Antibody design against a GntR family regulatory protein

The target is a GntR family regulatory protein from Actinomycetes: MPAFDPDPNLPGYTYLRFADYLTAEIDAGRLRAGSRLAGEQELAQVHGVSLGTVRRAMVVLRERGLVATWPSKGSFVAGEAAPPAGAGADGEGDEQP

The starting antibody Fv, with heavy (HC) and light (LC) chains each numbered sequentially: VH: EVQLVESGGGLVQPGGSLRLSCAASGFTFSKYEMNWVRQAPGKGLEWVSYINHYTNIAYYADSVKGRFTISRDNAKNSLYLQMNSLRAEDTAVYYCARGLEYDPSSLASNAFAYWGQGTLVTVSS VL: DIVMTQSPLSLPVTPGEPASISCRSSQSFEDDDGVSMLDWYLQKPGQSPQLLIYLTSNRFSGVPDRFSGSGSGTDFTLKISRVEAEDVGVYYCMQSAGPPTFGQGTRLEIK

Predicted structure:
């Protein structure tokens, strides 16, 4: 599995390169449909990027339809399975329509 | 031309319920996350909720969690806000808002590019 | 939550003069390229808000080039090079890196 290169001197916007990296991992099946992504701070630490970069990359992935976020449960790779039904039962209230 | 038109505001007692609608036109509604933002009379802006375009998963400001439910009907190009257990502090003009154009080569942003005219909700006994 | 603080809260200006509005955040939300998801809106009297600037310095479509945004770290500025009568209203900054939060607003008035 290739590591992401966070070098700010590489051409392109870091957040977009990170979004493309995660897109490639999803496309290759290494991040499987319905699986949970690591949290924002963990993604930042693991890949050597700022929290702001992770947040902008998630904007891109949501726009591409590749991830979805459940309140209190985190972000999941979009696909065949929704997050567990209990995601809304963990004291989140009635945010699901 | 992008248009957003809110409706369903009115006077309601504390503890009551109200359902707001936002009719969208001029764009492919199903491709955009949608937001509610409110403004209490004489006060500033407060983000309330958004709904993801792909999964219909919703997010809420802490002040409304458990009481408000955002939803959408892509076939009707409509966004909704169900407001339950209303409080006096929920009195505001409610706006629906849409983000910038989606484009794989564009700069990613959460800015609210288009706003409706708003609908007034008054919660008072 | 990220708290956004604007100054001044009231800004009387003579037409044709420049104006400057400050927005400060309680913490940085810059990405690794130095870009912050910081946006500016204008709410004219009796109207809904309209987007002026997104991502700190990008003018939205149709916004006159007399409006400019800048900033880094926790400090952001909206400038109007020559205020016109149509610029009257309340200006809001907003961060959209986390759950969106707005500044309290700056009322620009013609004196």
């Amino acid at each position: 599995m290739p590591a992401f290169d966070p070098d700010p001197n590489l051409p392109g916007y870091t957040y977009l390169r990170f979004a493309d990296y995660l897109t490639a991992e999803i496309d290759a099946g290494r991040l499987r449909a319905g699986s949970r992504l690591a949290g924002e701070q963990e993604l930042a630490q693991v890949h050597g990027v700022s929290l702001g970069t992770v947040r902008r990359a998630m904007v891109v992935l949501r726009e591409r339809g590749l991830v979805a976020t459940w309140p209190s449960k985190g972000s999941f790779v979009a696909g065949e399975a929704a997050p567990p039904a209990g995601a809304g039962a963990d004291g989140e209230g009635d945010e699901q329509p | 031309e992008v248009q957003l038109v809110e409706s369903g505001g009115g006077l309601v007692q504390p503890g009551g319920s109200l359902r707001l609608s936002c009719a969208a036109s001029g764009f492919t509604f199903s491709k955009y996350e949608m937001n509610w933002v409110r403004q209490a009379p004489g006060k500033g802006l407060e983000w309330v909720s958004y709904i993801n375009h792909y999964t219909n998963i919703a997010y809420y400001a802490d002040s409304v969690k458990g009481r408000f439910t955002i939803s959408r009907d892509n076939a009707k190009n409509s966004l909704y806000l169900q407001m339950n257990s209303l409080r006096a502090e929920d009195t505001a003009v409610y706006y629906c808002a849409r983000g910038l154009e989606y484009d794989p080569s564009s700069l990613a942003s959460n800015a609210f590019a288009y706003w409706g005219q708003g609908t007034l909700v008054t919660v008072s006994s | 939550d990220i708290v956004m603080t604007q100054s001044p809260l009231s800004l009387p200006v003579t037409p044709g003069e420049p104006a400057s509005i400050s927005c400060r955040s309680s913490q940085s939300f810059e990405d690794d390229d130095g870009v912050s998801m910081l946006d500016w809106y204008l709410q004219k009297p009796g109207q809904s808000p309209q987007l002026l600037i997104y991502l700190t310095s990008n003018r939205f479509s149709g916004v006159p080039d007399r409006f400019s945004g800048s900033g880094s770290g926790t400090d952001f500025t909206l400038k109007i090079s020559r205020v016109e009568a149509e610029d009257v209203g309340v200006y809001y900054c907003m961060q959209s890196a986390g759950p969106p939060t707005f500044g309290q607003g700056t009322r620009l008035e013609i004196k």

All structures and binding effects here are computed rather than measured, and may be mistaken.

1. In CDR-H2, HC Y54 rests against target A78, and in CDR-H3, HC S106 grazes target Y15. In CDR-L1, LC D31 contacts target G52, T53 and R56, forming a salt bridge with the arginine. What does HC Y54N + HC S106G + LC D31G do? Prediction: the combination is deleterious, and the starting antibody remains the working design. No reliable pose emerges. Losing the salt bridge may contribute, as may the flexibility of two new glycines.

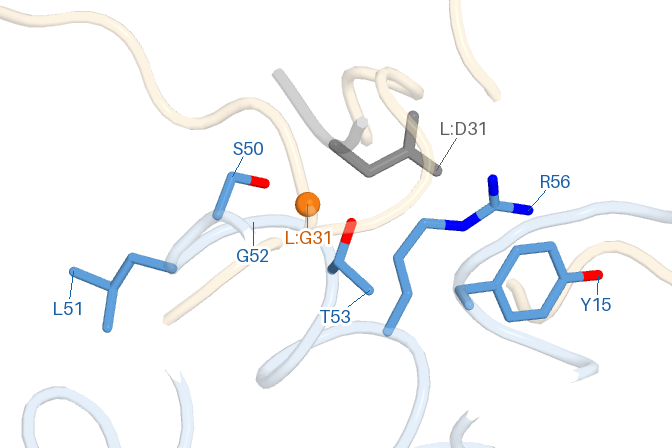
LC D31G near target G52, T53 and R56, overlaid on the earlier pose, with the old side chain gray, the new one orange and target residues blue. Dashes in these pictures mark polar contacts in a single prediction; the discussion ignores those that don't recur across predictions.

2. HC Y50 only brushes target R62, while LC D33 lies against target Y13 and T14, hydrogen bonding to the backbone and side chain of T14. How does HC Y50F + LC D33R fare? Prediction: it binds more weakly, with no dependable placement. Arginine is a hydrogen bond donor, so it probably cannot take over aspartate's role as an acceptor.

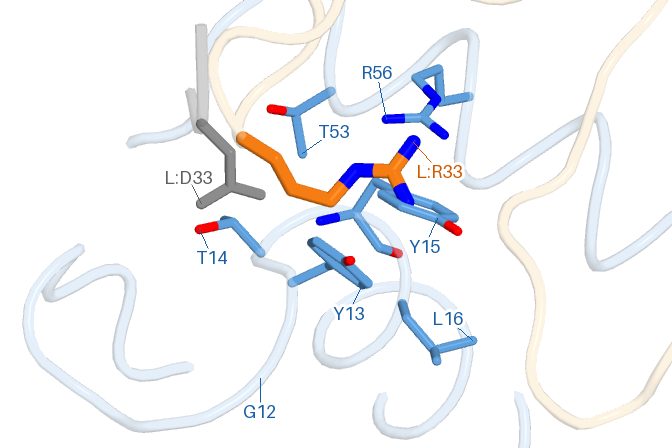
LC D33R near target Y13 and T14, overlaid on the earlier pose.

3. LC F29 skims target G52, LC D33 bonds to target T14, and LC G98 in CDR-L3 has no lasting contact. What follows from LC F29Q + LC D33T + LC G98W? Prediction: the effect is deleterious, and the binding mode is uncertain. Threonine may match T14 less well than a carboxylate does, though the other replacements could also disturb their loops.

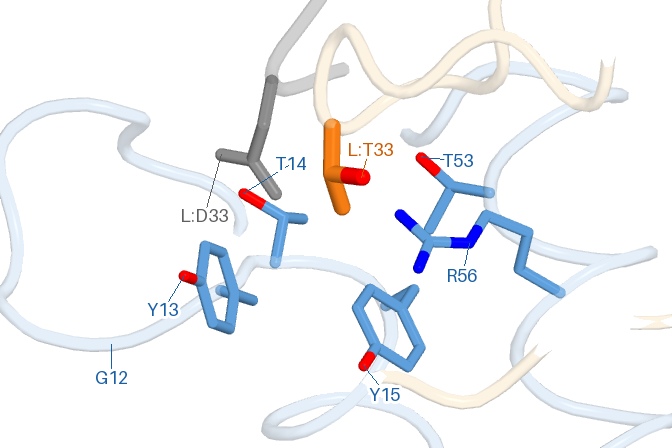
LC D33T near target Y13 and T14, overlaid on the earlier pose.

4. HC H53 sits against target E63, and the backbone of LC E30 hydrogen bonds to target S50. What about HC H53D + LC E30V? Prediction: weaker binding, without a trustworthy pose. Valine could in principle keep a backbone bond, so repulsion between the new aspartate and E63 is a plausible cause.

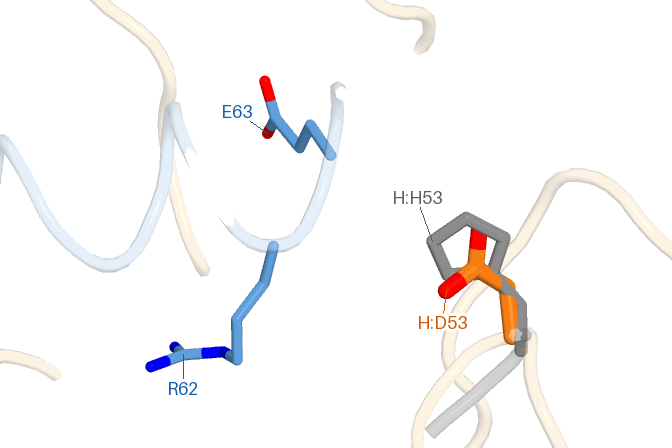
HC H53D beside target R62 and E63, overlaid on the earlier pose.

5. HC N52 lightly touches target R62. LC D32 nestles among target T14, V49 and S50 and hydrogen bonds to S50 and T53. What happens with HC N52D + LC D32E? Prediction: the pair is deleterious, leaving the pose unresolved. Glutamate keeps the charge, but its extra carbon may push the carboxylate beyond its partners.

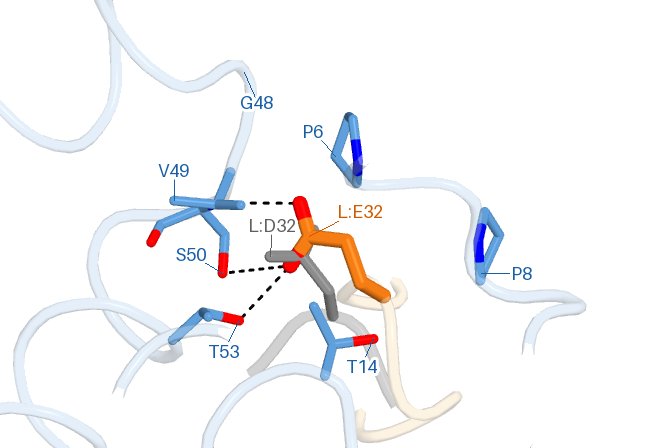
LC D32E with target T14, V49, S50 and T53.

6. HC L107 and LC D33 both contact target Y13, with the aspartate also bonding to target T14. How does HC L107V + LC D33Y compare? Prediction: this variant binds more weakly and cannot be placed reliably. Valine may fall short of Y13, while tyrosine may be too bulky to reproduce the bonds to T14.

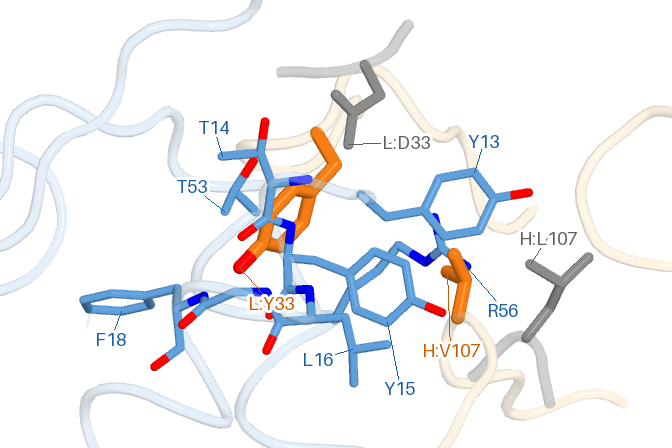
LC D33Y + HC L107V near target Y13 and T14, overlaid on the earlier pose.

7. HC Y59 leans on target T69, and LC F29 just reaches target G52. What comes of HC Y59T + LC F29T? Prediction: binding weakens, and no clear pose is found. These modest contacts do not explain the result, although the phenylalanine might support the shape of CDR-L1.

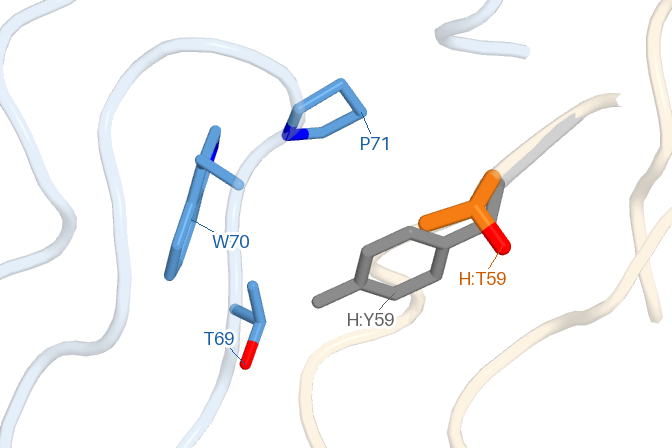
HC Y59T near target T69, W70 and P71, overlaid on the earlier pose.

8. LC D31 pairs with target R56, whereas LC G98 has no steady partner. What is the effect of LC D31H + LC G98D? Prediction: it is deleterious, with the placement in doubt. A mostly neutral histidine would give up the salt bridge, as glycine would in variant 1.

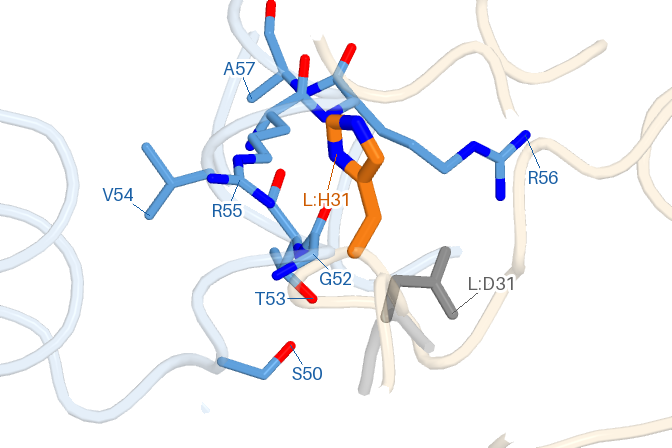
LC D31H near target G52, T53 and R56, overlaid on the earlier pose.

9. HC Y59 contacts target T69, LC D31 pairs with target R56, and LC M37 lies along target R55, R56 and V59. Where does HC Y59N + LC D31Y + LC M37E lead? Prediction: to weaker binding and no convincing pose. The aspartate's charge is again missing, and glutamate may be a poor substitute for methionine's nonpolar packing.

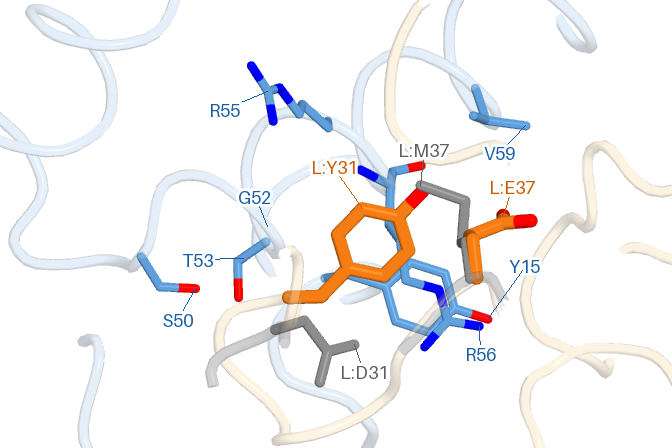
LC D31Y + LC M37E near target R55, R56 and V59, overlaid on the earlier pose.

10. HC E33 in CDR-H1 forms a salt bridge with target R62, and LC D32 bonds to target S50 and T53. What does HC E33Y + LC D32S bring? Prediction: the change is deleterious, and the complex is poorly defined. Serine probably cannot sustain the aspartate's hydrogen bond network, though the tyrosine may share responsibility.

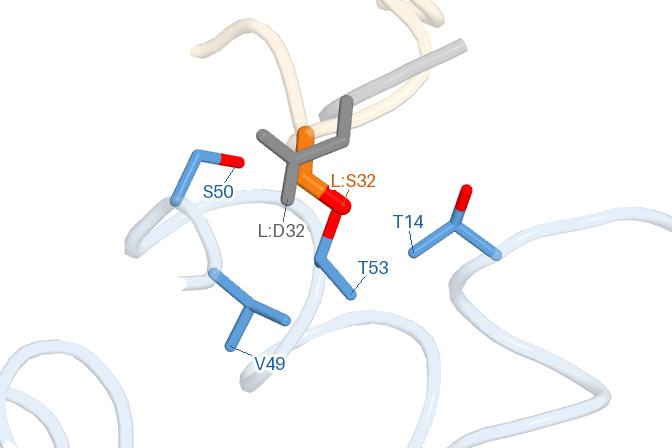
LC D32S near target S50 and T53, overlaid on the earlier pose.

11. HC Y102 in CDR-H3 rests on target E63, and LC D33 bonds to target T14. How does HC Y102I + LC D33S perform? Prediction: it binds more weakly, with no settled pose. Every variant replacing LC D33 has lost ground, suggesting that its carboxylate matters, although each carries other replacements.

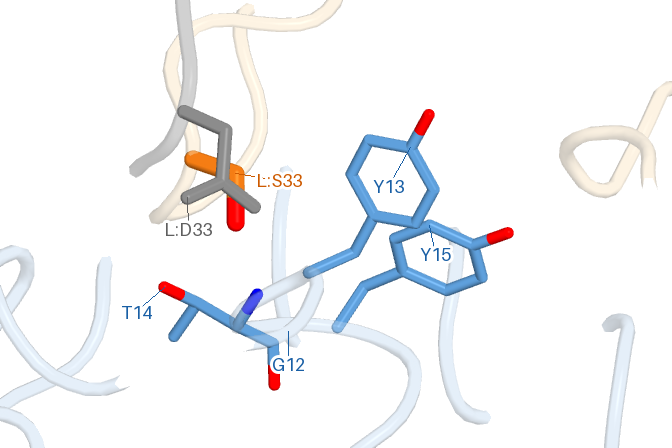
LC D33S near target Y13 and T14, overlaid on the earlier pose.

12. HC E33 pairs with target R62, HC Y102 contacts target E63, and HC L107 contacts target Y13. What results from HC E33H + HC Y102F + HC L107Y? Prediction: the set is deleterious, and its pose is unreliable. New rings at HC 33 and 107 might crowd the interface, but the effects cannot be separated.

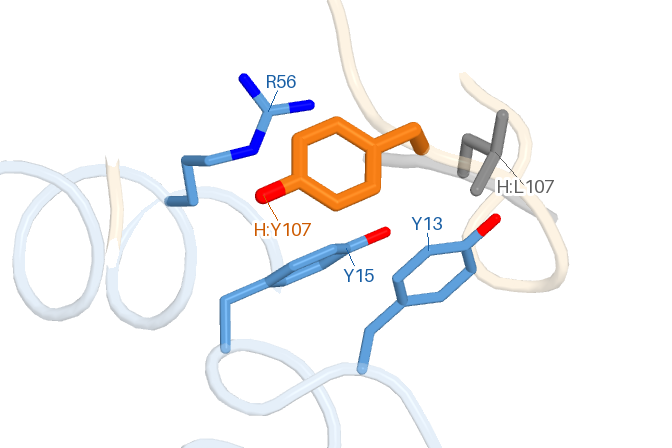
HC L107Y with target Y13, Y15 and R56.

13. HC Y54 lies against target A78, and HC Y102 against target E63. What does HC Y54R + HC Y102F do? Prediction: it binds more tightly and becomes the working design. The pose shifts, letting HC R54 hydrogen bond to the target E63 backbone and contact R64 and G65, while HC F102 meets target V60 as well as E63. HC Y50 and N52 engage target R62, and HC I57 takes over from HC T55 at target A68. Arginine's long reach plausibly suits the backbone carbonyl, and phenylalanine the nonpolar valine. HC Y102F also appears in variant 12, so it does not guarantee a gain.

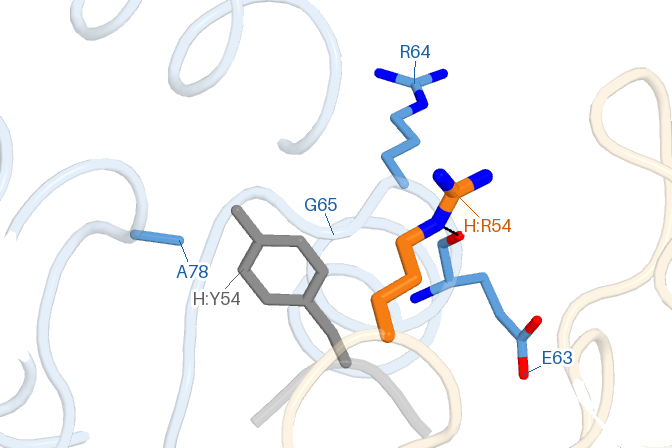
HC Y54R with target E63, R64, G65 and A78.

14. In this working design, HC Y32 and LC P99 have no persistent target contact, and LC G98 grazes target R55. What about HC Y32H + LC G98D + LC P99I? Prediction: the combination is beneficial, and all three are carried forward. LC D98 forms a salt bridge with target R55 and a hydrogen bond to S72, despite the like charge of target E40 nearby. LC I99 brushes target W70 and P71, and HC H32 still has no steady partner. As the pose moves, HC Y50 and N52 lose their contacts with target R62, and HC H53 loses a bond to the target E63 backbone. The new salt bridge probably helps. In variant 8, losing LC D31 may have masked that benefit.

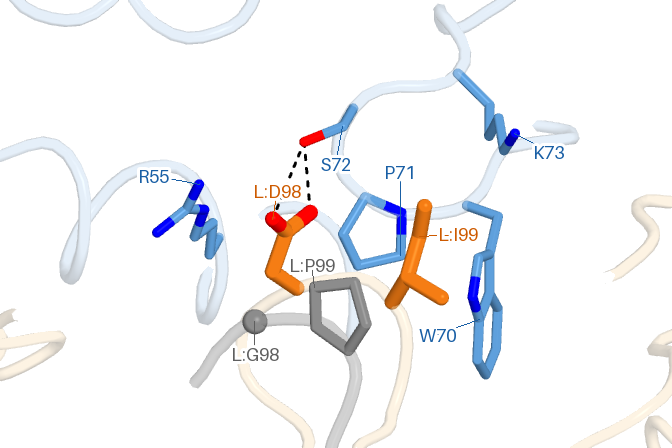
LC G98D + LC P99I with target R55, W70, P71 and S72.

15. LC D98 now bonds to target R55 and S72, and LC I99 skims target W70 and P71. What follows from LC D98N + LC I99V? Prediction: binding is weaker, so the working design stays. LC N98 only grazes R55, and LC V99 makes no lasting contact. In the altered pose, HC Y50 and LC P100 leave target W70, while HC I57 reaches it and HC H53 meets target E63. Asparagine has nearly aspartate's shape, which points to charge as important, though the shorter valine may also count.

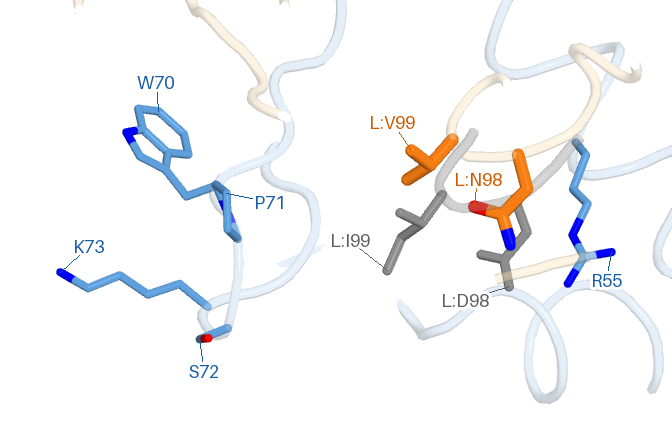
LC D98N + LC I99V with target R55, W70, P71 and S72.

16. HC E33 holds its salt bridge with target R62, and HC Y59 now spans target T69, W70 and K73. How does HC E33N + HC Y59S fare? Prediction: it binds far more tightly and becomes the working design. HC N33 just touches target E63, and HC S59 sits against target P71. The antibody resettles: HC H53 hydrogen bonds to E63, and HC I57 contacts target T69 and W70. Meanwhile HC Y50 leaves W70, HC N110 loses a bond to target R62, and LC D33 leaves target Y13. The smaller side chains may let CDR-H2 seat better, outweighing the lost salt bridge. Earlier replacements at these positions all accompanied CDR-L1 changes or other bulky residues, so size alone is not established as the cause.

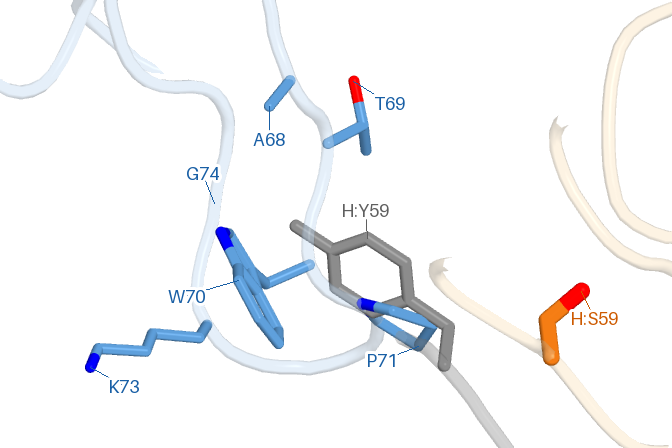
HC Y59S with target T69, W70, P71 and K73.

17. HC H53 hydrogen bonds to target E63, HC R54 bonds to that residue's backbone and contacts target G65, and HC N110 brushes target V59. What does HC H53W + HC R54F + HC N110S produce? Prediction: the set is strongly deleterious and is not kept. HC W53 bonds to the E63 backbone instead, HC F54 retains only G65, and HC S110 still brushes V59. With the pose displaced, HC I57 trades target T69 for A68, HC A108 leaves V59, and LC D31 no longer packs against target R56. Two bulky aromatics probably fit this polar patch poorly, with effects reaching across the interface.

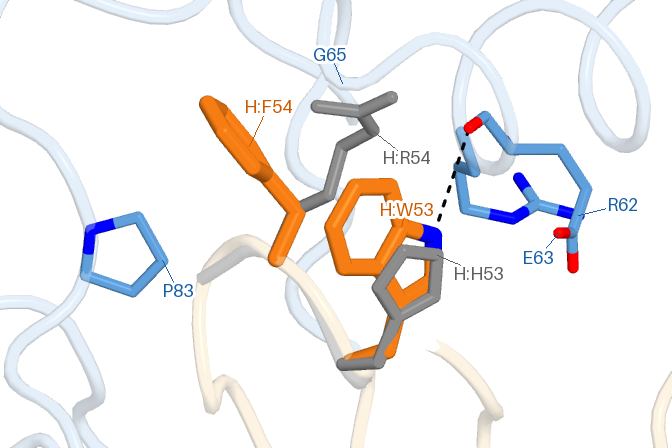
HC R54F + HC H53W near target E63 and G65, with the old binder overlaid on the new pose.

The best design is variant 16, which carries HC Y32H + E33N + Y54R + Y59S + Y102F and LC G98D + P99I. It has a confidently modelled interface and is predicted to bind far more tightly than the start.

Its sequence is: VH: EVQLVESGGGLVQPGGSLRLSCAASGFTFSKHNMNWVRQAPGKGLEWVSYINHRTNIASYADSVKGRFTISRDNAKNSLYLQMNSLRAEDTAVYYCARGLEFDPSSLASNAFAYWGQGTLVTVSS VL: DIVMTQSPLSLPVTPGEPASISCRSSQSFEDDDGVSMLDWYLQKPGQSPQLLIYLTSNRFSGVPDRFSGSGSGTDFTLKISRVEAEDVGVYYCMQSADIPTFGQGTRLEIK

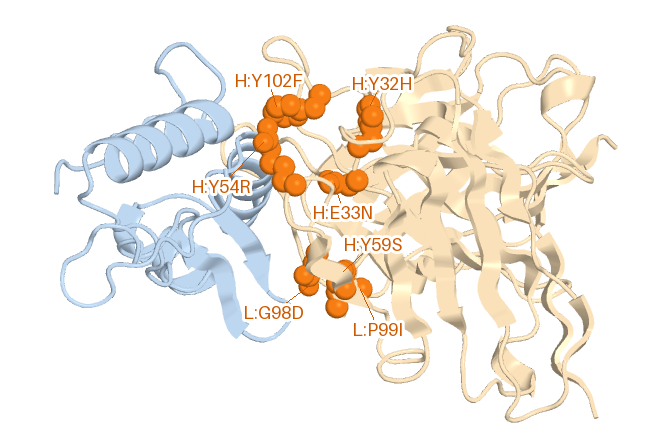
The final complex, with the target pale blue, the binder pale orange and side chains that differ from the start as orange spheres.

What does this target want from a binder? Although no replacement is tested alone, the predictions favor short acidic side chains in the light chain: LC D31 and D98 for target R56 and R55, LC D32 for target S50 and T53, and LC D33 for target T14. LC M37 and L55 add nonpolar packing along the arginines, while the backbones of LC E30 and HC A108 supply further hydrogen bonds.

In the heavy chain, the predictions favor hydrogen bond donors, HC H53 and R54, at target E63, with nonpolar HC F102 beside target V60 and HC I57 beside target T69 and W70. They also favor the compact polar pair HC N33 and S59, even without the salt bridge to target R62. They argue against replacing the CDR-L1 aspartates, neutralizing LC D98, putting an acid at HC 53, or filling HC 53 and 54 together with large aromatics.